A minibinder for a Rhodococcus YCII-related protein

The starting design is a 64-residue minibinder that lays a loop and two helices against its target, a YCII-related domain-containing protein from an unclassified Rhodococcus. All structures and binding effects described here are computed predictions, not experimental findings.

Target sequence: MLGGRPTVSCGEFSPSALSACMSARDHSGAVTIREGAVMKFTLLYSYDPAVAGPTEAEVEQWMTLDAEFTEAGITLHEAGFHPIEDAVVVTLDNGTVVTSKADAAGSVVAGYYTIEAADLDAAVACAAKIPTAAYGSVHVRQVVEFEM

Starting binder sequence: QNFDDEDMPGPSGFEFFMYIPLKRELKKLLAAGKNTKEFKEKIKTTKELIQKVKKYYKEKLKRQ

Folding the sequences together gives this model.
């Protein structure tokens, strides 16, 4: 048993948590959301890259979470990033482009999902299923949408 | 970045995030050159996880 990452051991989605995660796809009861309107959230998942490589349990948890998002049809976009050591920080110094390496100390964003969800509570329920919620973090950011 | 496998040529989500540290672990294990039973089992397990992630990724691409 040699992995440095904590194993997410909370078990599977409970029926209640899964239902909350998927609520954007179901019609609600008496209180209705505007016709066709759902909210969008980007879930940025982060971890500490100094932790050893993923365990079998972690890989399976990720596959389960990803499959559930796919089956629910809520994923609008997703991307995983190349390792933080490949990242380039760009700044200007008196108008001159300066590049440097990103700081890899501590937690780094490894990727994201942009999802549809009925509200913040539903988005939080979805984020809680991303394995880094247990051994890193997930930031839930609502996507700005304007109606004219 | 040296990716030994070209089976992940398109956009990737969590699969790439899992794949890279697994590939790094495998390189580290192979470079150590140890021949103990425990060490050989870690190599086998790591290779199996890499293949599991690649298989999931390929199946996911077919649905897009």
């Amino acid at each position: 048993m040699l992995g440095g990452r904590p194993t997410v051991s909370c078990g599977e989605f409970s029926p209640s948590a899964l239902s909350a995660c998927m609520s954007a796809r179901d019609h609600s009861g008496a209180v209705t959301i505007r016709e066709g309107a759902v909210m969008k959230f980007t879930l940025l998942y982060s971890y500490d890259p100094a932790v050893a490589g993923p365990t079998e349990a972690e890989v399976e948890q990720w596959m389960t979470l990803d499959a559930e998002f796919t089956e629910a049809g809520i994923t609008l976009h997703e991307a995983g990033f190349h390792p933080i050591e490949d990242a380039v920080v760009v700044t200007l110094d008196n108008g001159t482009v300066v590049t440097s390496k990103a700081d890899a100390a501590g937690s780094v964003v490894a990727g994201y999902y942009t999802i549809e969800a009925a509200d913040l509570d539903a988005a939080v329920a979805c984020a809680a299923k991303i394995p880094t919620a247990a051994y890193g973090s997930v930031h839930v950011r609502q996507v700005v949408e304007f109606e004219m | 970045q040296n990716f030994d496998d070209e089976d992940m040529p398109g956009p990737s989500g969590f699969e790439f995030f899992m794949y890279i540290p697994l590939k790094r672990e495998l390189k580290k294990l192979l470079a150590a050159g140890k021949n103990t039973k425990e060490f050989k089992e870690k190599i086998k397990t790591t290779k199996e996880l890499i293949q599991k992630v690649k298989k999931y990724y390929k199946e996911k691409l077919k649905r897009q």

In the binder's loop, S12 and G13 form backbone hydrogen bonds with target G80. The first helix sets F14, F17 and M18 around target W62, while I20 and R24 lie against target P83. The second helix meets a helical stretch of the target, where binder L49, V53 and Y56 supply packing and binder K52 and K60 pair with acidic side chains. Each mutant is compared with the baseline, the best design up to that point.

Once G10K is made, the predicted interaction with the target is weakened. Neither glycine nor lysine makes a lasting target contact at this loop position, although binder V53 loses its packing against target V59. The contacts offer little explanation; the loop may depend on the backbone freedom of glycine.

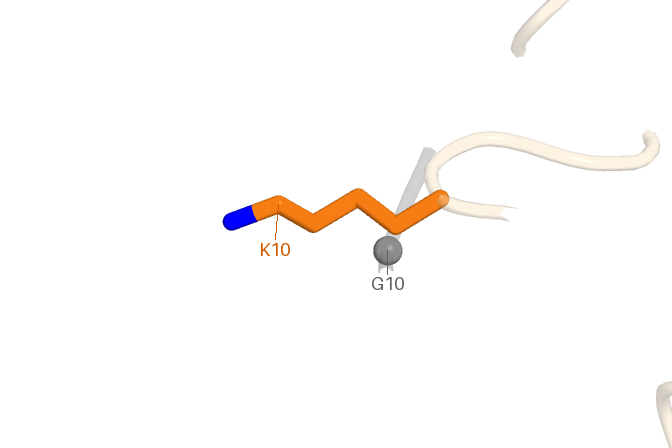
G10K, with the old residue in gray and the new in orange; target residues, blue in these close-ups, are here too distant to be drawn. Here and below, any dashes link polar atoms that lie close in one sampled model; the discussion ignores those that don't recur across predictions.

Relative to the baseline, K60I is predicted to give a far poorer binder. The lysine, on the second helix, forms salt bridges with both D66 and E78 of the target, whereas the isoleucine mutant cannot be placed reliably. A hydrocarbon side chain cannot pair with these carboxylates, so the missing positive charge is a likely cause.

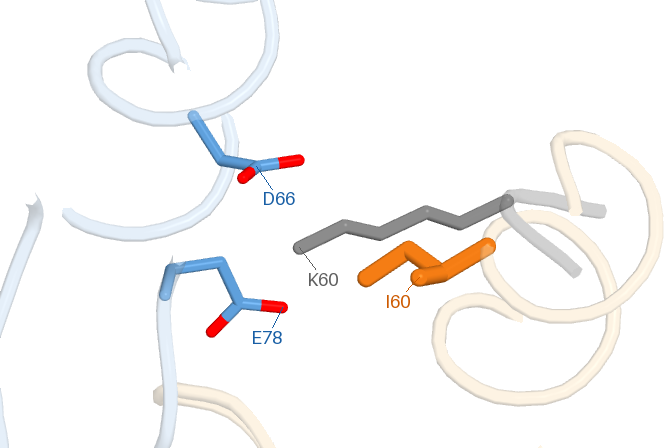
K60I beside target D66 and E78.

When binding is modelled for I20M, the mutation hurts it badly. Isoleucine on the first helix rests against target P83, but methionine finds no stable partner. Binder G13 also loses its hydrogen bond to target G80, binder L49 its packing with target V59, and binder K52 its salt bridge to target E56. The more flexible side chain may brace the helix less well, letting the binder shift.

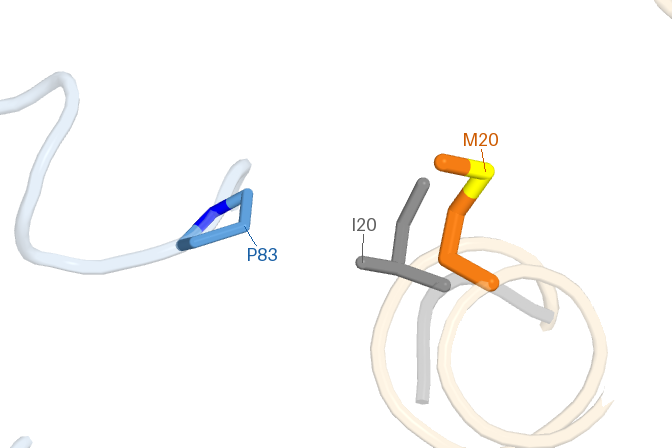
I20M beside target P83.

With F14Y in place, the computed interaction is undermined. Phenylalanine, early in the first helix, nestles against target W62, M63 and D66; tyrosine only grazes target G80. Binder E25 gains a hydrogen bond and packing with target G53, but binder S12 and V53 lose hold of target G80 and V59, respectively. The added hydroxyl probably cannot be accommodated where the plain ring sits.

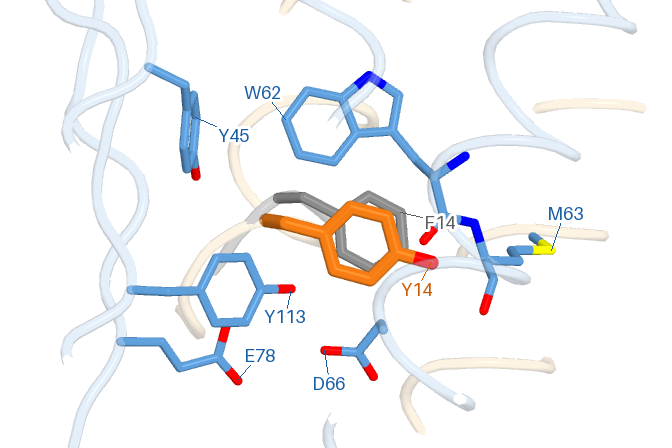
F14Y with target Y45, W62, M63, D66, E78 and Y113.

Compared with the baseline, R24F makes a poorer predicted binder. On the first helix, arginine lies along target P83 and forms a salt bridge with target E85. Phenylalanine keeps neither contact, and binder M18, P21 and V53 each lose some packing. A rigid ring appears to be a poor substitute for a long side chain with a polar tip.

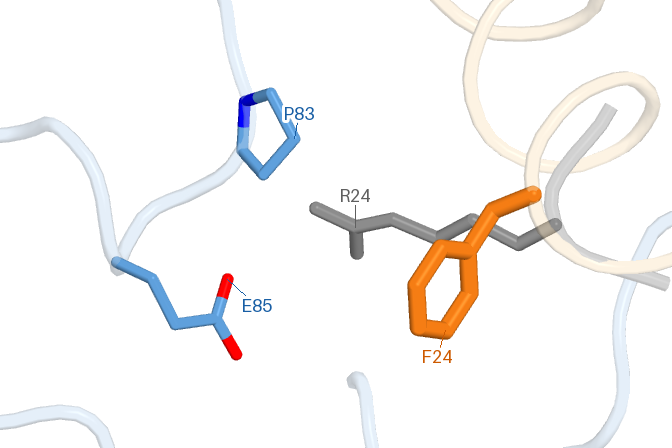
R24F near target P83 and E85.

Binding is next computed for P21L, which helps it. Proline at this first-helix position touches target P54; leucine keeps that contact and also reaches target Y47. The extra nonpolar packing plausibly explains the gain, and leucine also provides the backbone NH that proline lacks in a helix. Binder V53 again parts from target V59, so that loss alone need not be damaging. P21L is carried forward in the new baseline.

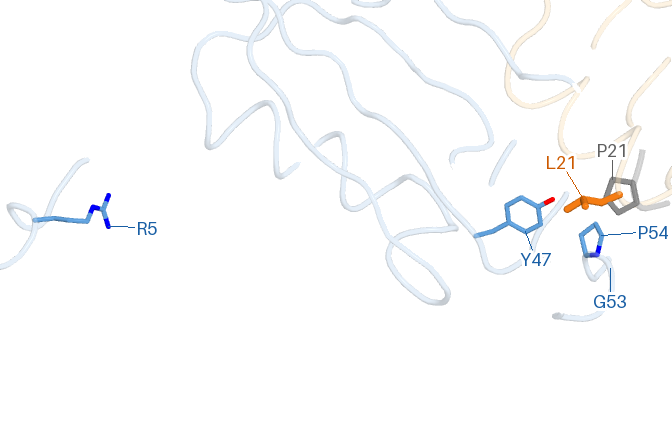
P21L with target R5, Y47, G53 and P54.

Once I20Y is added, the modelled interaction is strengthened. Tyrosine lies against target P83, as isoleucine does, and the differences appear around it. Binder F16 now also meets target P83, binder F17 reaches target T132, and binder R24 trades its salt bridge with target E85 for a hydrogen bond to the backbone of target P49. Aromatic rings stack well on proline, and the contrast with methionine suggests that a firm shape matters more here than hydrophobicity alone. The baseline now carries P21L/I20Y.

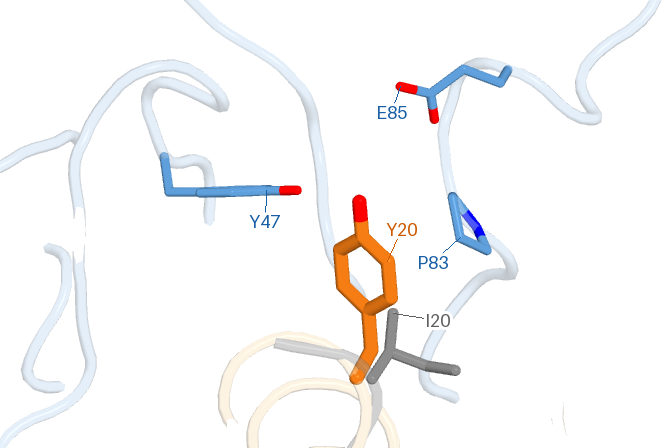
I20Y with target Y47, P83 and E85.

Relative to this baseline, E48R yields a roughly equivalent predicted binder. The glutamate on the second helix has no regular partner on the target, while arginine forms a salt bridge with target E56. Binder F17 meanwhile loses target T132. An ion pair open to water often gains little over the cost of desolvating its charges, which may apply here. The mutation is not kept.

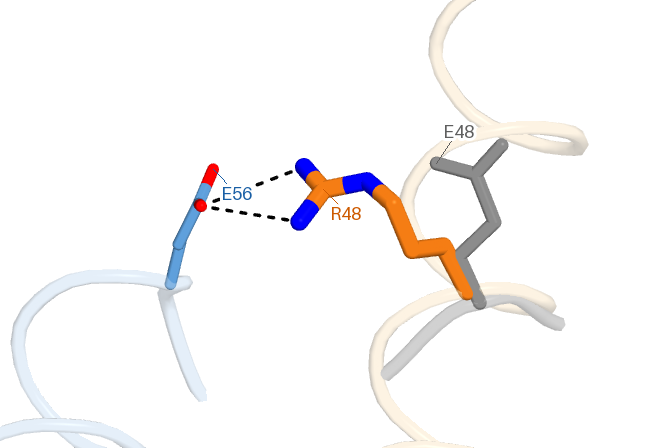
E48R beside target E56.

Binding is evaluated for Y56S, which is predicted to hurt it. The second-helix tyrosine packs against target M63 and D66, and hydrogen-bonds to D66 and the backbone of target A67. Serine retains only the M63 contact, and binder F17 slips from target T132. Serine has a hydroxyl too, but is presumably too short to deliver it to the same partners.

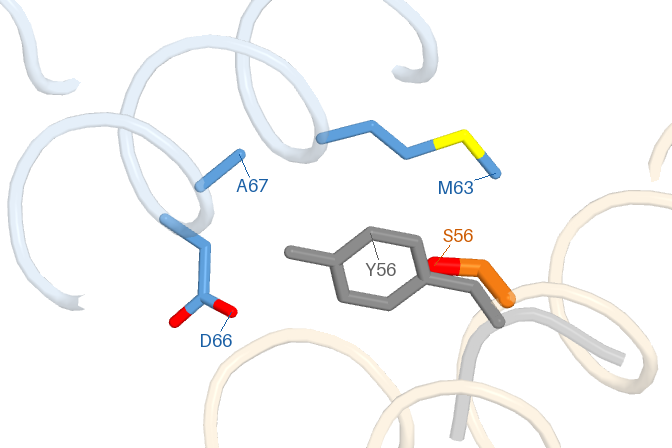
Y56S with target M63, D66 and A67.

After F39N is made, the predicted interaction stays much as in the baseline. Neither residue engages the target from this part of the second helix, and the mutation is not adopted. The contact between binder F17 and target T132 disappears here too, suggesting that it counts for little by itself.

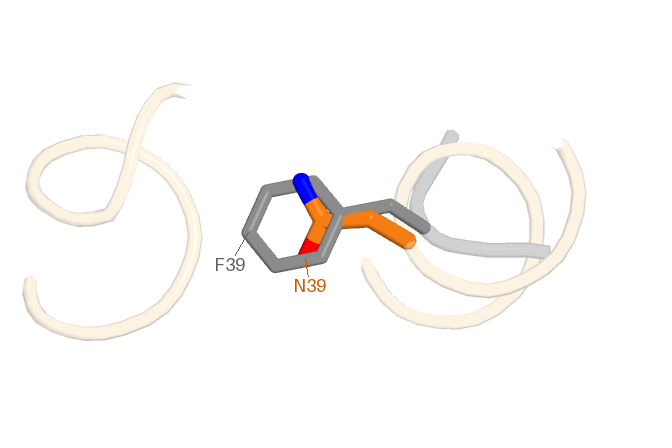
F39N, with no target residue near enough to be drawn.

Set against the baseline, N2D gives a binder of similar expected strength. The position lies in the loop near the amino terminus, where neither asparagine nor aspartate holds on to the target. The added charge seems too remote to matter, and the baseline stands.

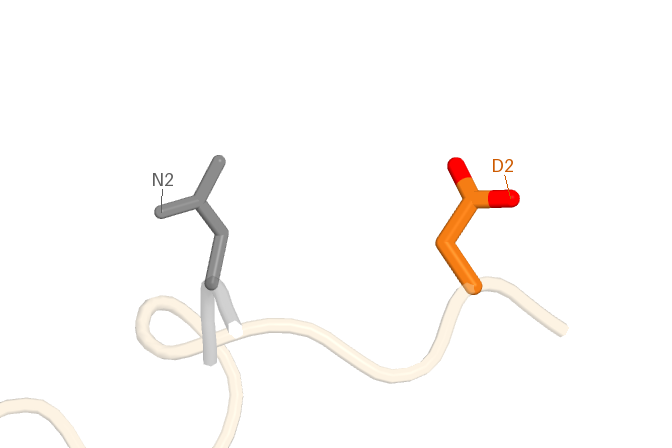
N2D, with the old binder overlaid on the new pose and no target residue close enough to show.

Modelled binding is neither helped nor hurt appreciably by A32S. The site is on the first helix, beyond the stretch that meets the target, and neither alanine nor serine makes a persistent contact across the interface. Alanine is retained.

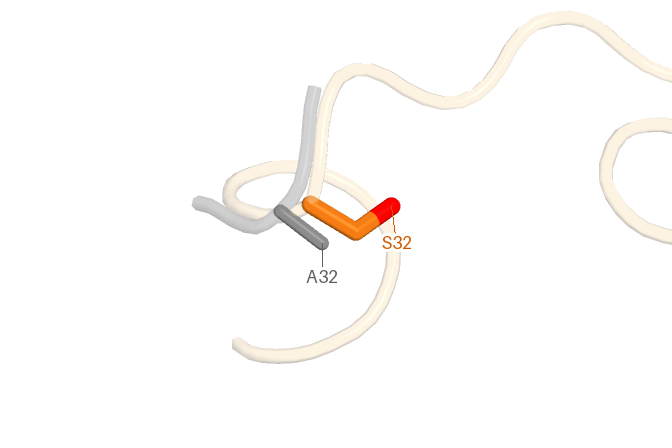
A32S, with no target residue within drawing range.

Once Y56I is made, the predicted interaction is severely undermined. Like serine, isoleucine keeps the contact with target M63 but gives up those with target D66 and A67. Nonpolar bulk evidently does not replace a ring that carries a hydroxyl to those partners. The contacts do not explain why the penalty is larger than for serine.

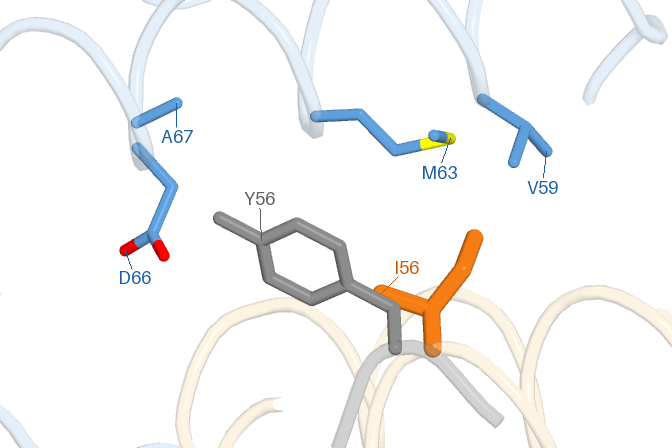
Y56I with target V59, M63, D66 and A67.

Relative to the baseline, E15S makes a poorer binder in the prediction. The first-helix glutamate sits close to the like charges of target D66 and E78, so its removal might look beneficial. Serine, however, makes no lasting contact, binder S12 loses its backbone hydrogen bond to target G80, and binder F17 leaves target T132. The glutamate may help to organize the binder near its loop, though the contacts do not establish this.

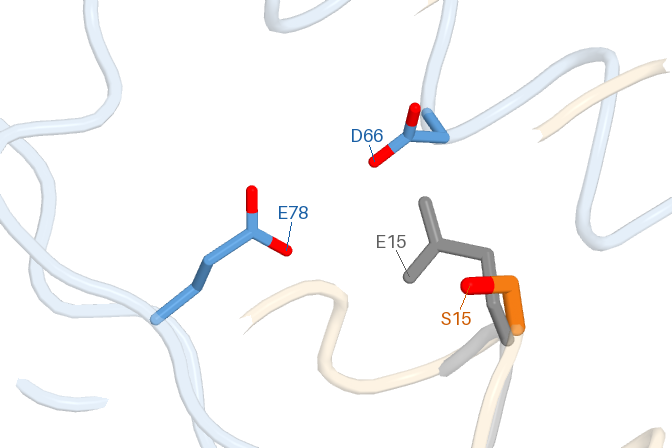
E15S near target D66 and E78.

When binding is computed for G13S, the mutation hurts it. In the baseline, this loop glycine only brushes target Y45, E78, A79 and G80. Serine hydrogen-bonds to target Y45 and the backbone of target Y112, and packs against target E78, A79 and Y113. These added contacts do not account for the decline. One possibility is that fitting a side chain here strains the loop or displaces water at too high a cost.

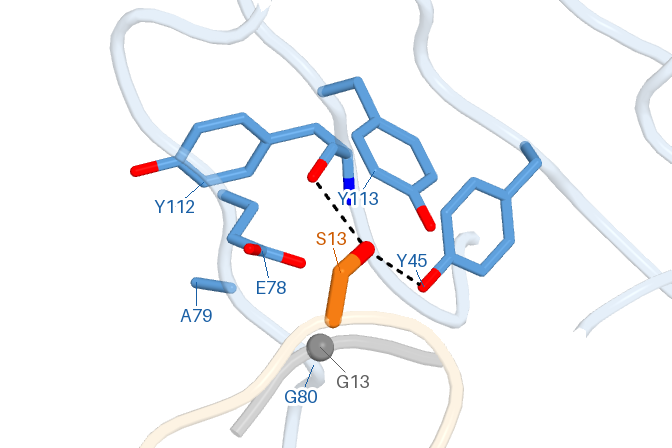
G13S among target Y45, E78, A79, G80, Y112 and Y113.

With F14E introduced, the modelled interaction is greatly weakened. The baseline phenylalanine packs against target W62, M63 and D66, and its backbone hydrogen-bonds to target Y45. Glutamate maintains none of this. Binder S12 also separates from target G80, and binder F16 from target F81 and P83. A carboxylate is probably unwelcome both against nonpolar side chains and beside the acidic target D66.

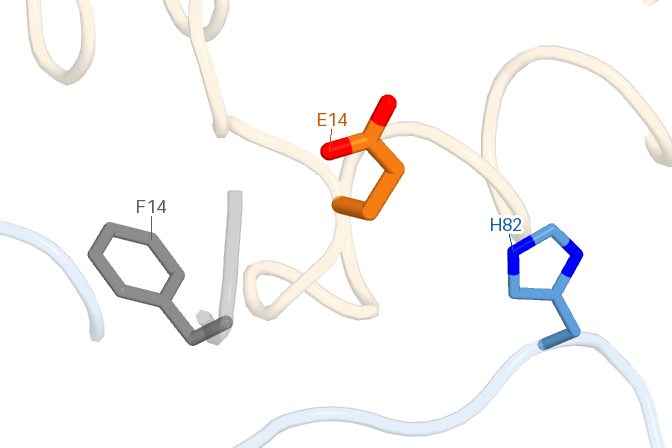
F14E, with the old binder overlaid on the new pose and target H82 drawn.

Compared with the baseline, F14I is expected to make a much poorer binder. Isoleucine stays in the site, touching target Y45, W62, D66 and Y113, but lacks the packing with target M63 and the backbone hydrogen bond to Y45. Binder F16, F17 and M18 lose contact with target P83, T132 and E58, respectively. A short, branched side chain seems unable to fill the space as a flat ring does.

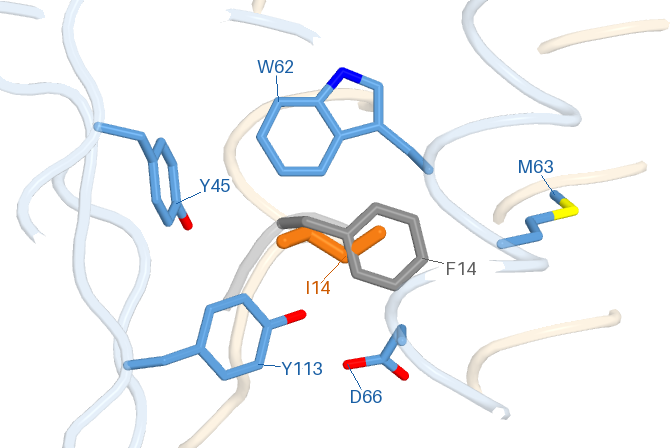
F14I with target Y45, W62, M63, D66 and Y113.

Binding is predicted for R63Q, which leaves it about the same. Near the end of the second helix, neither arginine nor glutamine has a settled contact with the target. Unlike that of nearby binder K60, this positive charge appears dispensable. The baseline is unchanged.

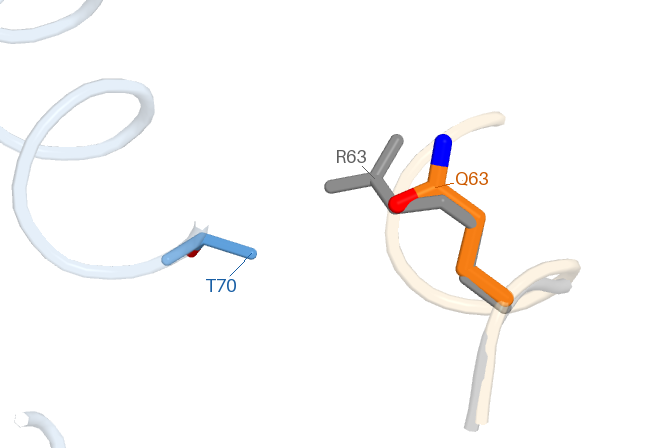
R63Q near target T70.

Once F14L is made, the computed interaction is sharply weakened. Leucine touches target Y45, W62 and Y113, but gives up the packing with target M63 and D66 and the backbone hydrogen bond to Y45. Binder F17 and M18 lose target T132 and E58, respectively. Leucine suits a helix well, so the likelier problem is shape. Tyrosine, glutamate, isoleucine and leucine all lack the contact that phenylalanine makes with target M63.

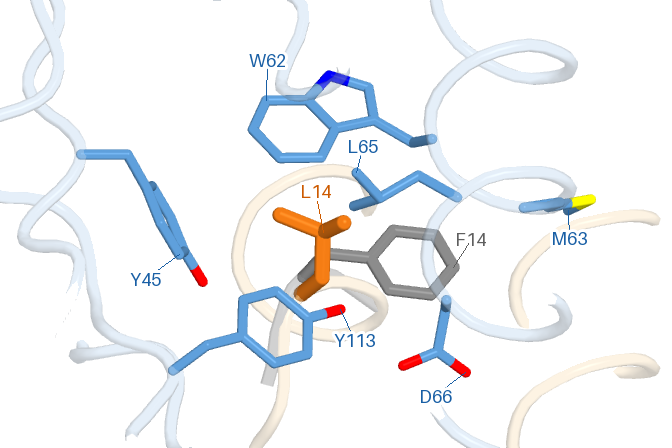
F14L with target Y45, W62, M63, L65, D66 and Y113.

The best design overall is the double mutant I20Y/P21L. It is predicted to bind far better than the starting design, and its interface is modelled with confidence.

Final binder sequence: QNFDDEDMPGPSGFEFFMYYLLKRELKKLLAAGKNTKEFKEKIKTTKELIQKVKKYYKEKLKRQ

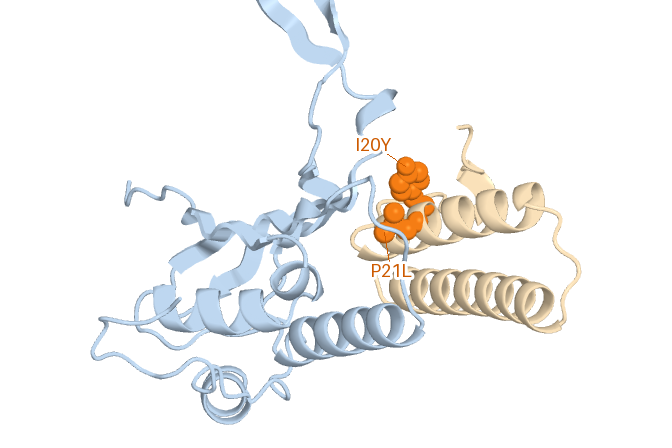
The final complex, with the target in pale blue, the binder in pale orange and the side chains changed by I20Y/P21L as orange spheres.

For this target, the predictions favor a first helix with a closely fitted aromatic and nonpolar face. Binder position 14 calls for phenylalanine against target W62, M63 and D66, with binder F16, F17 and M18, which were not varied, packing alongside. Tyrosine is preferred at binder position 20, against target P83, and leucine at 21, spanning target Y47 and P54. Arginine at binder position 24 supplies polar reach, finally to the backbone of target P49 and V51. On the second helix, the favored residues are tyrosine at 56, hydrogen-bonded to target D66 and A67, and lysine at 60, paired with target D66 and E78.

The predictions argue against aliphatic, acidic or hydroxyl-bearing replacements for binder F14, methionine at 20, phenylalanine at 24, shorter side chains at 56 and a nonpolar one at 60. They also favor keeping binder G10, G13 and E15, even where a substitution adds contacts or removes an apparent repulsion. The mutations away from the interface, and an extra salt bridge to target E56, make little predicted difference; the gains come from side chains that fit against target Y47, P54 and P83.